Mutating a minibinder against L-threonylcarbamoyladenylate synthase

Target, from candidate-phyla bacteria: MKLDWQKGIKILKSGGVGVVPTDTLYGLVASTDSKKAVEKIYKIKDRDKNKALIVLIHSLKDLEKFGIKIDKVEVKILKKFWPREVSILLPCRNIKFKYIHRGTGEIAFRMIGKKHKSLHDLIKRVGPIVAPSANKESDKPAGTIKQAREYFGDNVDFYINYGKRMGEPSTLIRIKNGSIEILRQGKVFLV

Starting binder: MSEDERLRRFLMRQLEELYKRFRGDKEFRERYREIRRLLRRGDNKEAKRLMWELDRRYVYDIV

Folding the sequences together gives this model.
């Protein structure tokens, strides 16, 4: 188990891609430090180039990497939700990160807490990772590694098997000017 | 108001907002009608599940 995660960390740092369990569903992941690996995710998912990706972080400090400045009010809001299964859209328009935000002007983030220790430690060691669902664009998210292998085969460099991961995706919100907008009701009931 | 009533109102509002954006798409209209039908008869759990599929297809593919 821990050995599989250590192997995944090495592969991600080298610009590979993997399927890992997250705090919700299986994710197809790559380091945000590798533009090439992020583009590979779009290719193997047959993903619309204009759809932005979610980024998983291990701490609020990781947001600085993307040039995202959050004030005291916004920090309090983020801490109310994270590290729960809530994805949060934050403004990001810097051209440097267009390979992630795809021109939308925002990136969805989620902070992974220590109760998901292996994933948390992976993100701490690798840095922030992109993590769309593990499926091709029109398909249902993979609920098992068997399904993920059927979708991606050898185009994915590693798979970490935590059995069935079916159920609710994260709840999605947007924070803008201190206000909260609920965009999807998922695992954390907020409506 | 109960959680179930709040969920139904939220899902109906979300569905109608997406309709404004995507009503020109035939597949969207088919999914819209099914989800609306479920909401009218109070099957909010199944409606929510189909809304996740709709959202993934047209808006956000986020785990």
């Amino acid at each position: 188990m821990k050995l599989d995660w250590q192997k995944g960390i090495k592969i991600l740092k080298s610009g590979g891609v993997g399927v890992v369990p997250t705090d919700t569903l299986y994710g197809l992941v790559a380091s945000t430090d590798s533009k090439k690996a992020v583009e590979k995710i779009y290719k193997i998912k047959d993903r619309d180039k204009n759809k932005a990706l979610i980024v998983l972080i291990h701490s609020l400090k990781d947001l600085e990497k993307f040039g995202i400045k959050i004030d005291k009010v916004e920090v309090k809001i983020l801490k109310k939700f994270w590290p729960r299964e809530v994805s949060i859209l934050l403004p990001c328009r810097n051209i440097k990160f267009k390979y992630i935000h795809r021109g939308t002007g925002e990136i969805a983030f989620r902070m992974i807490g220590k109760k998901h220790k292996s994933l948390h430690d992976l993100i701490k060691r690798v840095g922030p990772i992109v993590a769309p669902s593990a499926n091709k664009e029109s398909d249902k998210p993979a609920g098992t590694i068997k399904q993920a292998r059927e979708y991606f085969g050898d185009n994915v460099d590693f798979y970490i098997n935590y059995g069935k991961r079916m159920g609710e995706p994260s709840t999605l919100i947007r924070i803008k000017n201190g206000s909260i907008e609920i965009l999807r009701q998922g695992k954390v009931f907020l409506v | 108001m109960s959680e179930d009533e709040r969920l139904r109102r939220f899902l109906m509002r979300q569905l109608e907002e997406l309709y404004k954006r995507f009503r020109g798409d035939k597949e969207f209209r088919e999914r819209y009608r099914e989800i609306r039908r479920l909401l009218r008869r109070g099957d909010n759990k199944e409606a929510k599940r189909l809304m996740w599929e709709l959202d993934r297809r047209y808006v956000y593919d986020i785990v």

The binder's first helix lies against target residues from Ile182 to Val191, and its third helix meets Glu168 and Pro169. Its C-terminal tail reaches between hydrophobic strand residues and polar loops. All structures and binding effects here are computed, not measured.

Round 1. Problem: Binder Glu3 packs on target Phe189, and binder Arg6 packs on target Val191 and hydrogen-bonds to its backbone. What do E3I and R6V do together? Solution: Predicted affinity decreases. Both new residues keep the packing, but valine cannot make the hydrogen bond, a possible cause.

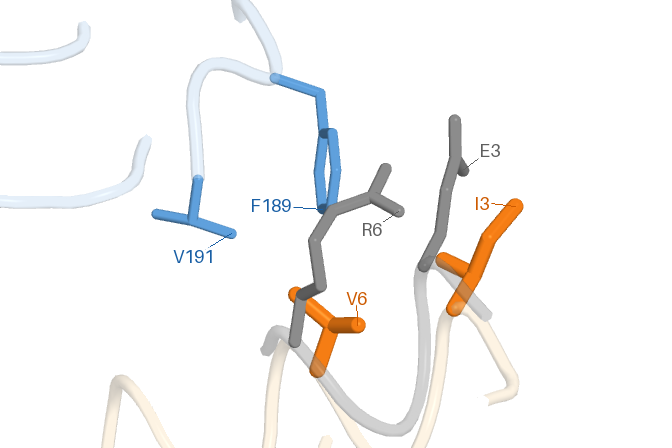
E3I and R6V near target Phe189 and Val191, with old side chains gray, new ones orange and target residues blue. Throughout, dashed lines are the polar contacts of just the one model drawn; the description keeps to bonds found in a majority of the models.

Round 2. Problem: Tail residue Tyr60 touches target Leu89, Leu172 and Leu183 and hydrogen-bonds to Arg174. How does Y60W fare? Solution: Predicted affinity is about unchanged, so tyrosine stays. Tryptophan covers the same leucines without the bond, suggesting that packing matters more here.

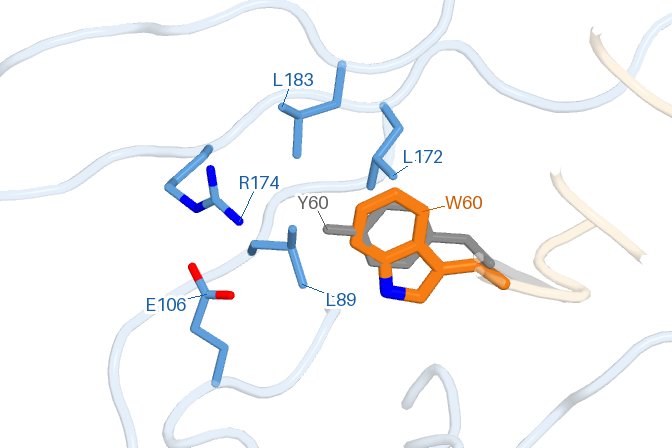
Y60W with target Leu89, Leu172, Arg174 and Leu183.

Round 3. Problem: In the third helix, Asp55 grazes target Arg184. Tail residue Ile62 contacts target Ile54 and Leu172, its backbone bonding to Arg184. What follows from D55V and I62R? Solution: The pair is computed to be strongly unfavorable. No reliable pose emerges, so contacts cannot explain the result, though a charge beside hydrophobic residues may be costly.

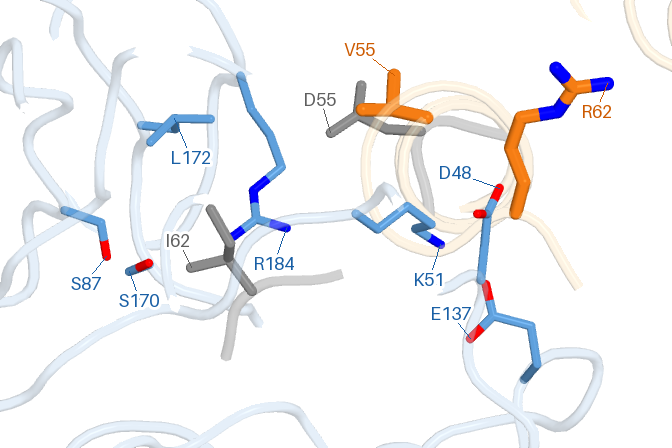
D55V and I62R, laid onto the earlier pose, near target Ser170, Leu172 and Arg184.

Round 4. Problem: Tail residue Asp61 forms salt bridges with target Lys45 and Arg47 and a hydrogen bond with Ser133. What if D61T accompanies D55V, at the edge of target Arg184? Solution: The mutations are predicted to impair binding. Neither new residue holds a steady contact, and the pose shifts. Losing the acid that paired with this basic patch is a plausible cause.

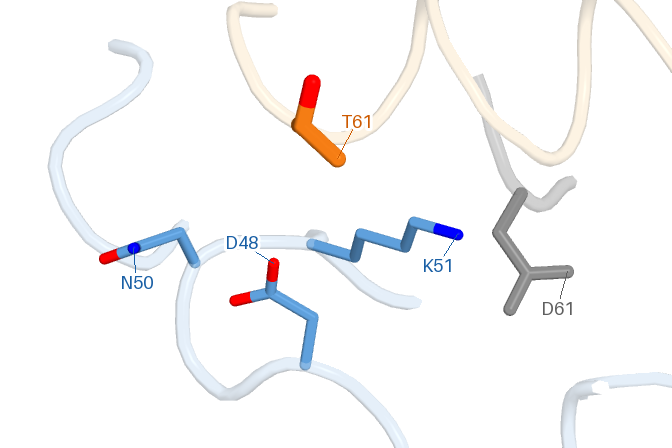
D61T near target Asp48, Asn50 and Lys51, with the old binder laid onto the new pose.

Round 5. Problem: Does E3D, shortening the binder's acid against target Phe189, matter? Solution: Predicted affinity hardly moves, and the mutation is not kept. Aspartate preserves both the charge and the contact.

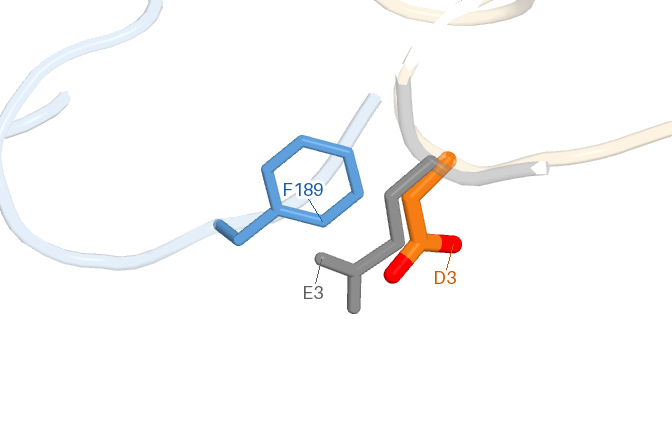
E3D beside target Phe189.

Round 6. Problem: Binder Gln14 hydrogen-bonds to the backbone of target Leu183, while binder Arg56 rests on target Pro141 and bonds through its backbone to Lys51. How do Q14F and R56Y compare? Solution: Predicted affinity decreases. Tyr56 retains arginine's contacts, but Phe14 only brushes Leu183, and binder Asp61 trades its side-chain bond to target Ser133 for a backbone one. Either mutation could be responsible.

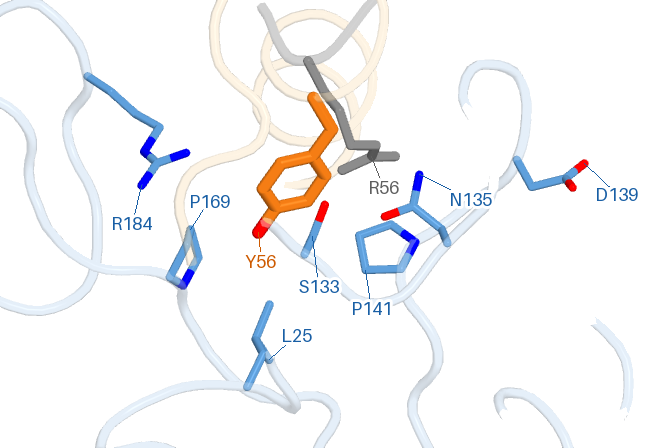
R56Y near target Ser133, Pro141 and Pro169.

Round 7. Problem: In the third helix, Trp52 lies across target Glu168, Pro169, Arg184 and Gly186 and hydrogen-bonds to the Gln185 backbone. What happens with W52N plus E3W, next to target Phe189? Solution: Predicted affinity decreases sharply. Trp3 still touches Phe189. Asn52 keeps the hydrogen bond but no longer covers Glu168 or Gly186, so the missing broad ring is the likelier cause.

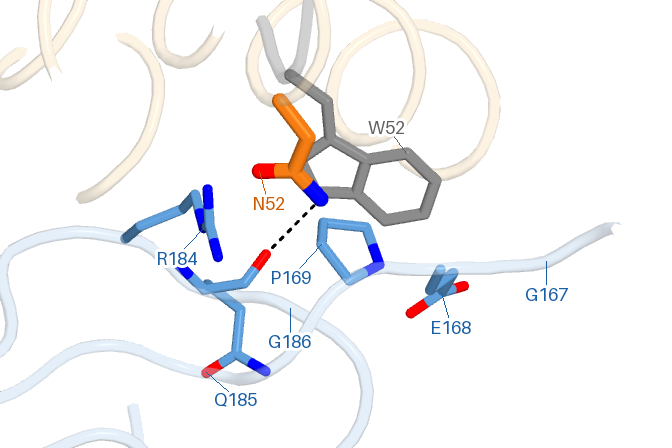
W52N with target Glu168, Pro169, Arg184, Gln185 and Gly186.

Round 8. Problem: First-helix Leu7 packs on target Gln185, and tail residue Ile62 on target Ile54 and Leu172. What is the effect of L7Y with I62F? Solution: The combination is predicted to impair binding greatly. Both rings add packing, yet Phe62 loses the backbone bond to target Arg184, and binder Arg6 loses its bond to target Val191. The added bulk may unsettle either region.

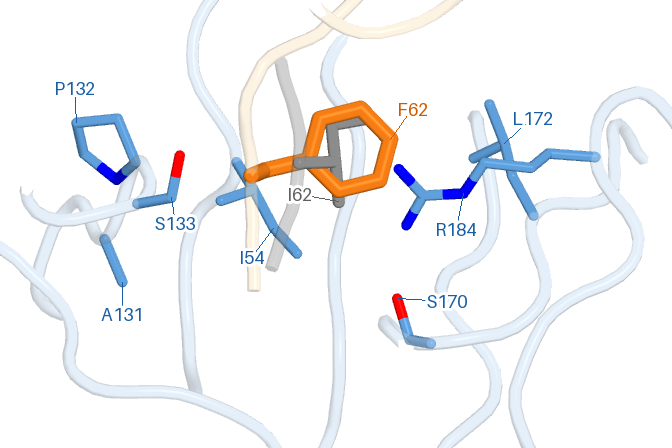
I62F near target Ile54, Leu172 and Arg184.

Round 9. Problem: What does L7A alone do, trimming the binder side chain on target Gln185? Solution: It is computed to be highly unfavorable. Alanine makes no steady contact, binder Arg6 loses its bond to target Val191, and binder Trp52 leaves target Gly186. Leucine apparently helps seat its neighbors.

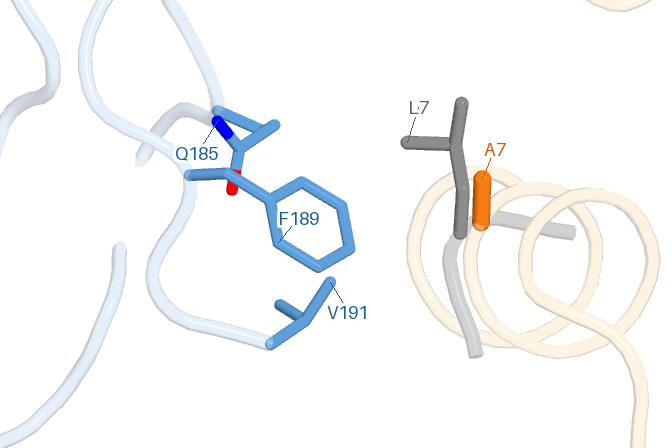
L7A with target Gln185, Phe189 and Val191.

Round 10. Problem: How do E3A, facing target Phe189, and I62R, facing target Ile54 and Leu172, perform? Solution: Predicted affinity decreases. Ala3 keeps its contact, but Arg62 gives up isoleucine's packing and backbone bond, only skimming target Pro169 and Arg184. Arginine probably suits this hydrophobic spot poorly.

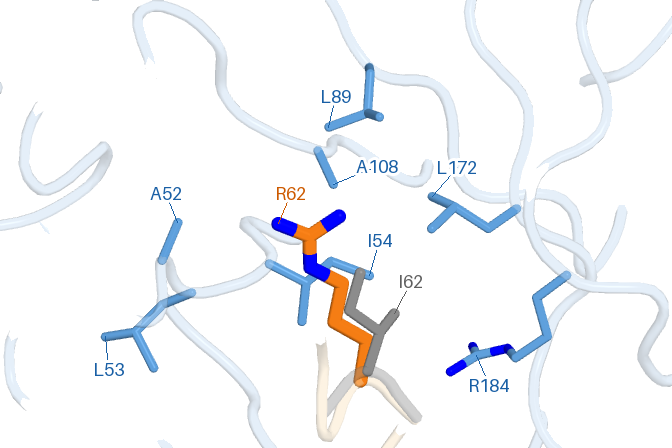
I62R near target Ile54, Leu89, Leu172 and Arg184.

Round 11. Problem: Binder Glu3 touches target Phe189, and binder Gln14 bonds to the backbone of target Leu183. What comes of E3R with Q14K? Solution: The pair is predicted to improve binding, and both mutations enter the running best. Arg3 still packs on Phe189, while Lys14 packs on Leu183 without the bond. These contacts explain little, and neither mutation can be credited separately.

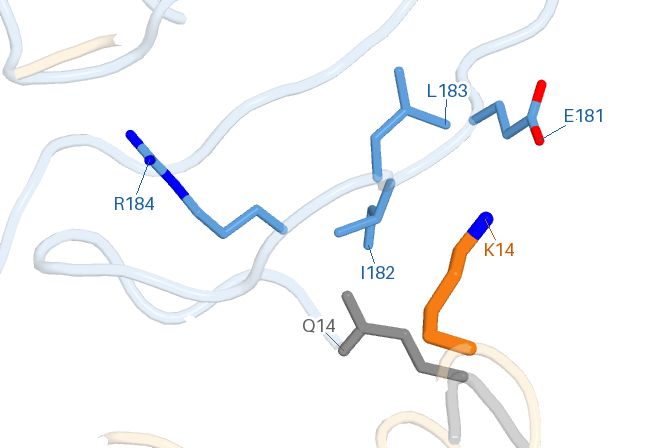
Q14K beside target Glu181, Ile182, Leu183 and Arg184.

Round 12. Problem: In the third helix, Lys48 forms a salt bridge with target Glu168. How does K48N fare? Solution: Predicted affinity increases, and Asn48 joins the running best. It hydrogen-bonds to the backbone of target Gln185, and binder Lys14 now bonds to that of target Leu183. These bonds may outweigh the lost salt bridge.

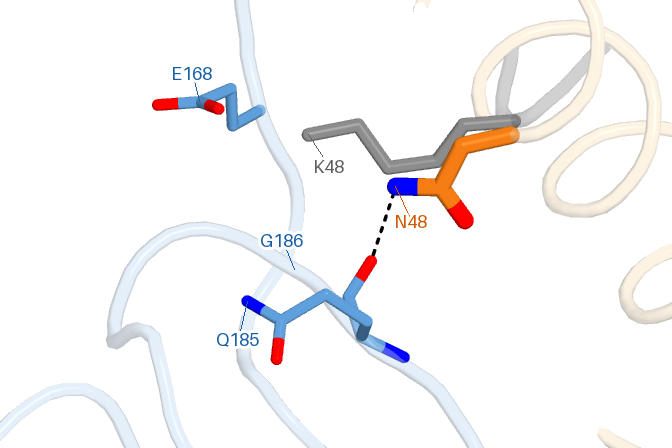
K48N with target Glu168, Gln185 and Gly186.

Round 13. Problem: The binder's terminal Val63 packs on target Leu25 and Ser133, its backbone bonding to Arg110 and Ser170. What does V63Q change? Solution: Predicted affinity stays about level, so valine remains. Glutamine adds hydrogen bonds to target Thr22 and Thr24 and the backbones of Leu25 and Ala131. The cost of stripping water from its amide may cancel that gain.

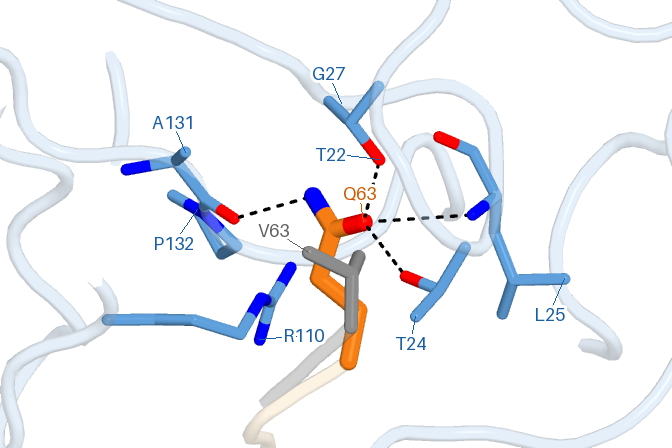
V63Q among target Thr22, Thr24, Leu25, Arg110 and Ala131.

Round 14. Problem: Binder Leu7 now contacts target Gln185 and Val191. What is the effect of L7K? Solution: The mutation is computed to be unfavorable. Lysine scarcely reaches Val191, and binder Lys14 loses its bond to target Leu183. A flexible, charged chain seems a poor substitute for leucine's compact packing.

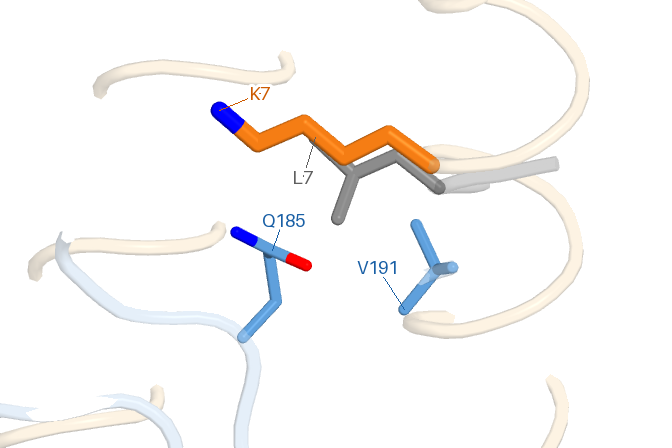
L7K beside target Gln185 and Val191.

Round 15. Problem: Binder Ile62 sits on target Ile54 and Leu172, and binder Val63 on target Leu25 and Ser133. What do I62Y and V63Q do together? Solution: Predicted affinity increases, and both are carried forward. Tyr62 extends its packing to target Leu53, Leu89 and Ala108 while keeping the backbone bond to Arg184. Gln63 hydrogen-bonds to target Thr22, Thr24 and Arg110, and binder Asp61 swaps target Lys45 for Lys51 as a salt-bridge partner. Since V63Q alone changes little, the gain likely comes from tyrosine, by itself or with glutamine.

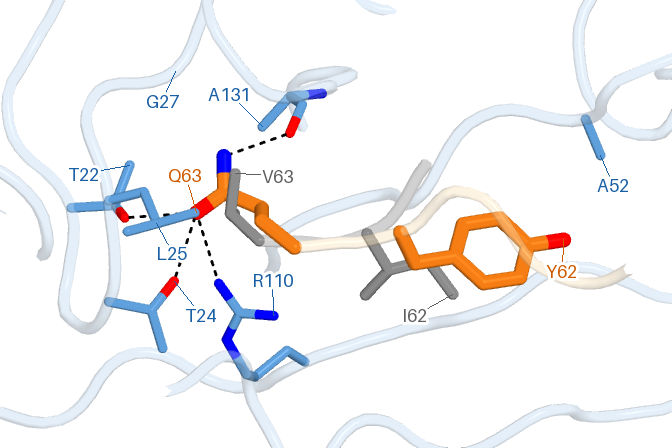
I62Y and V63Q near target Thr22, Thr24, Ala52 and Arg110.

The overall best design carries E3R, Q14K, K48N, I62Y and V63Q. Its predicted binding is far better than the starting binder's, and its modelled interface is confident.

Final binder: MSRDERLRRFLMRKLEELYKRFRGDKEFRERYREIRRLLRRGDNKEANRLMWELDRRYVYDYQ

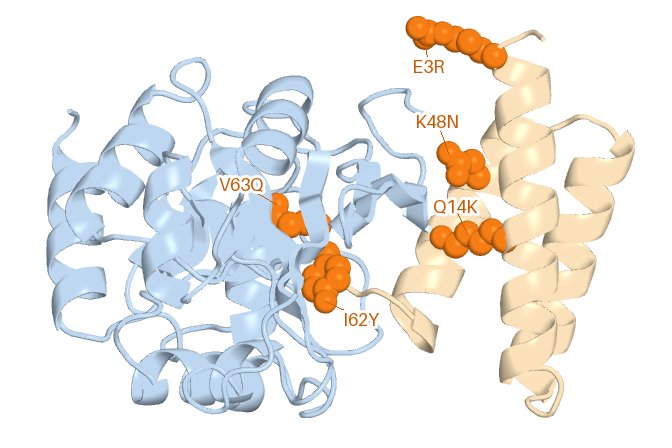
The final complex, with the target pale blue, the binder pale orange and the mutated side chains as orange spheres.

What does this target want from a binder? In the helices, the predictions favor leucine at position 7, where alanine and lysine each do worse, and a broad tryptophan at 52. Phe10, never mutated, also packs against target Ile182 through Gln185. Arg6, Lys14 and Asn48 offer hydrogen-bond donors to the target's backbone. Position 3 reaches target Phe189 with many side chains, and its arginine is supported only together with Lys14.

In the tail, the predictions favor an aromatic residue at 60, an acid at 61 facing target Arg47, and tyrosine at 62 against the hydrophobic strands, paired with glutamine at 63 beside the target's threonines. They argue against shrinking position 7 or 52, removing the acid at 61, or placing arginine at 62, although only position 7 among these is tested alone.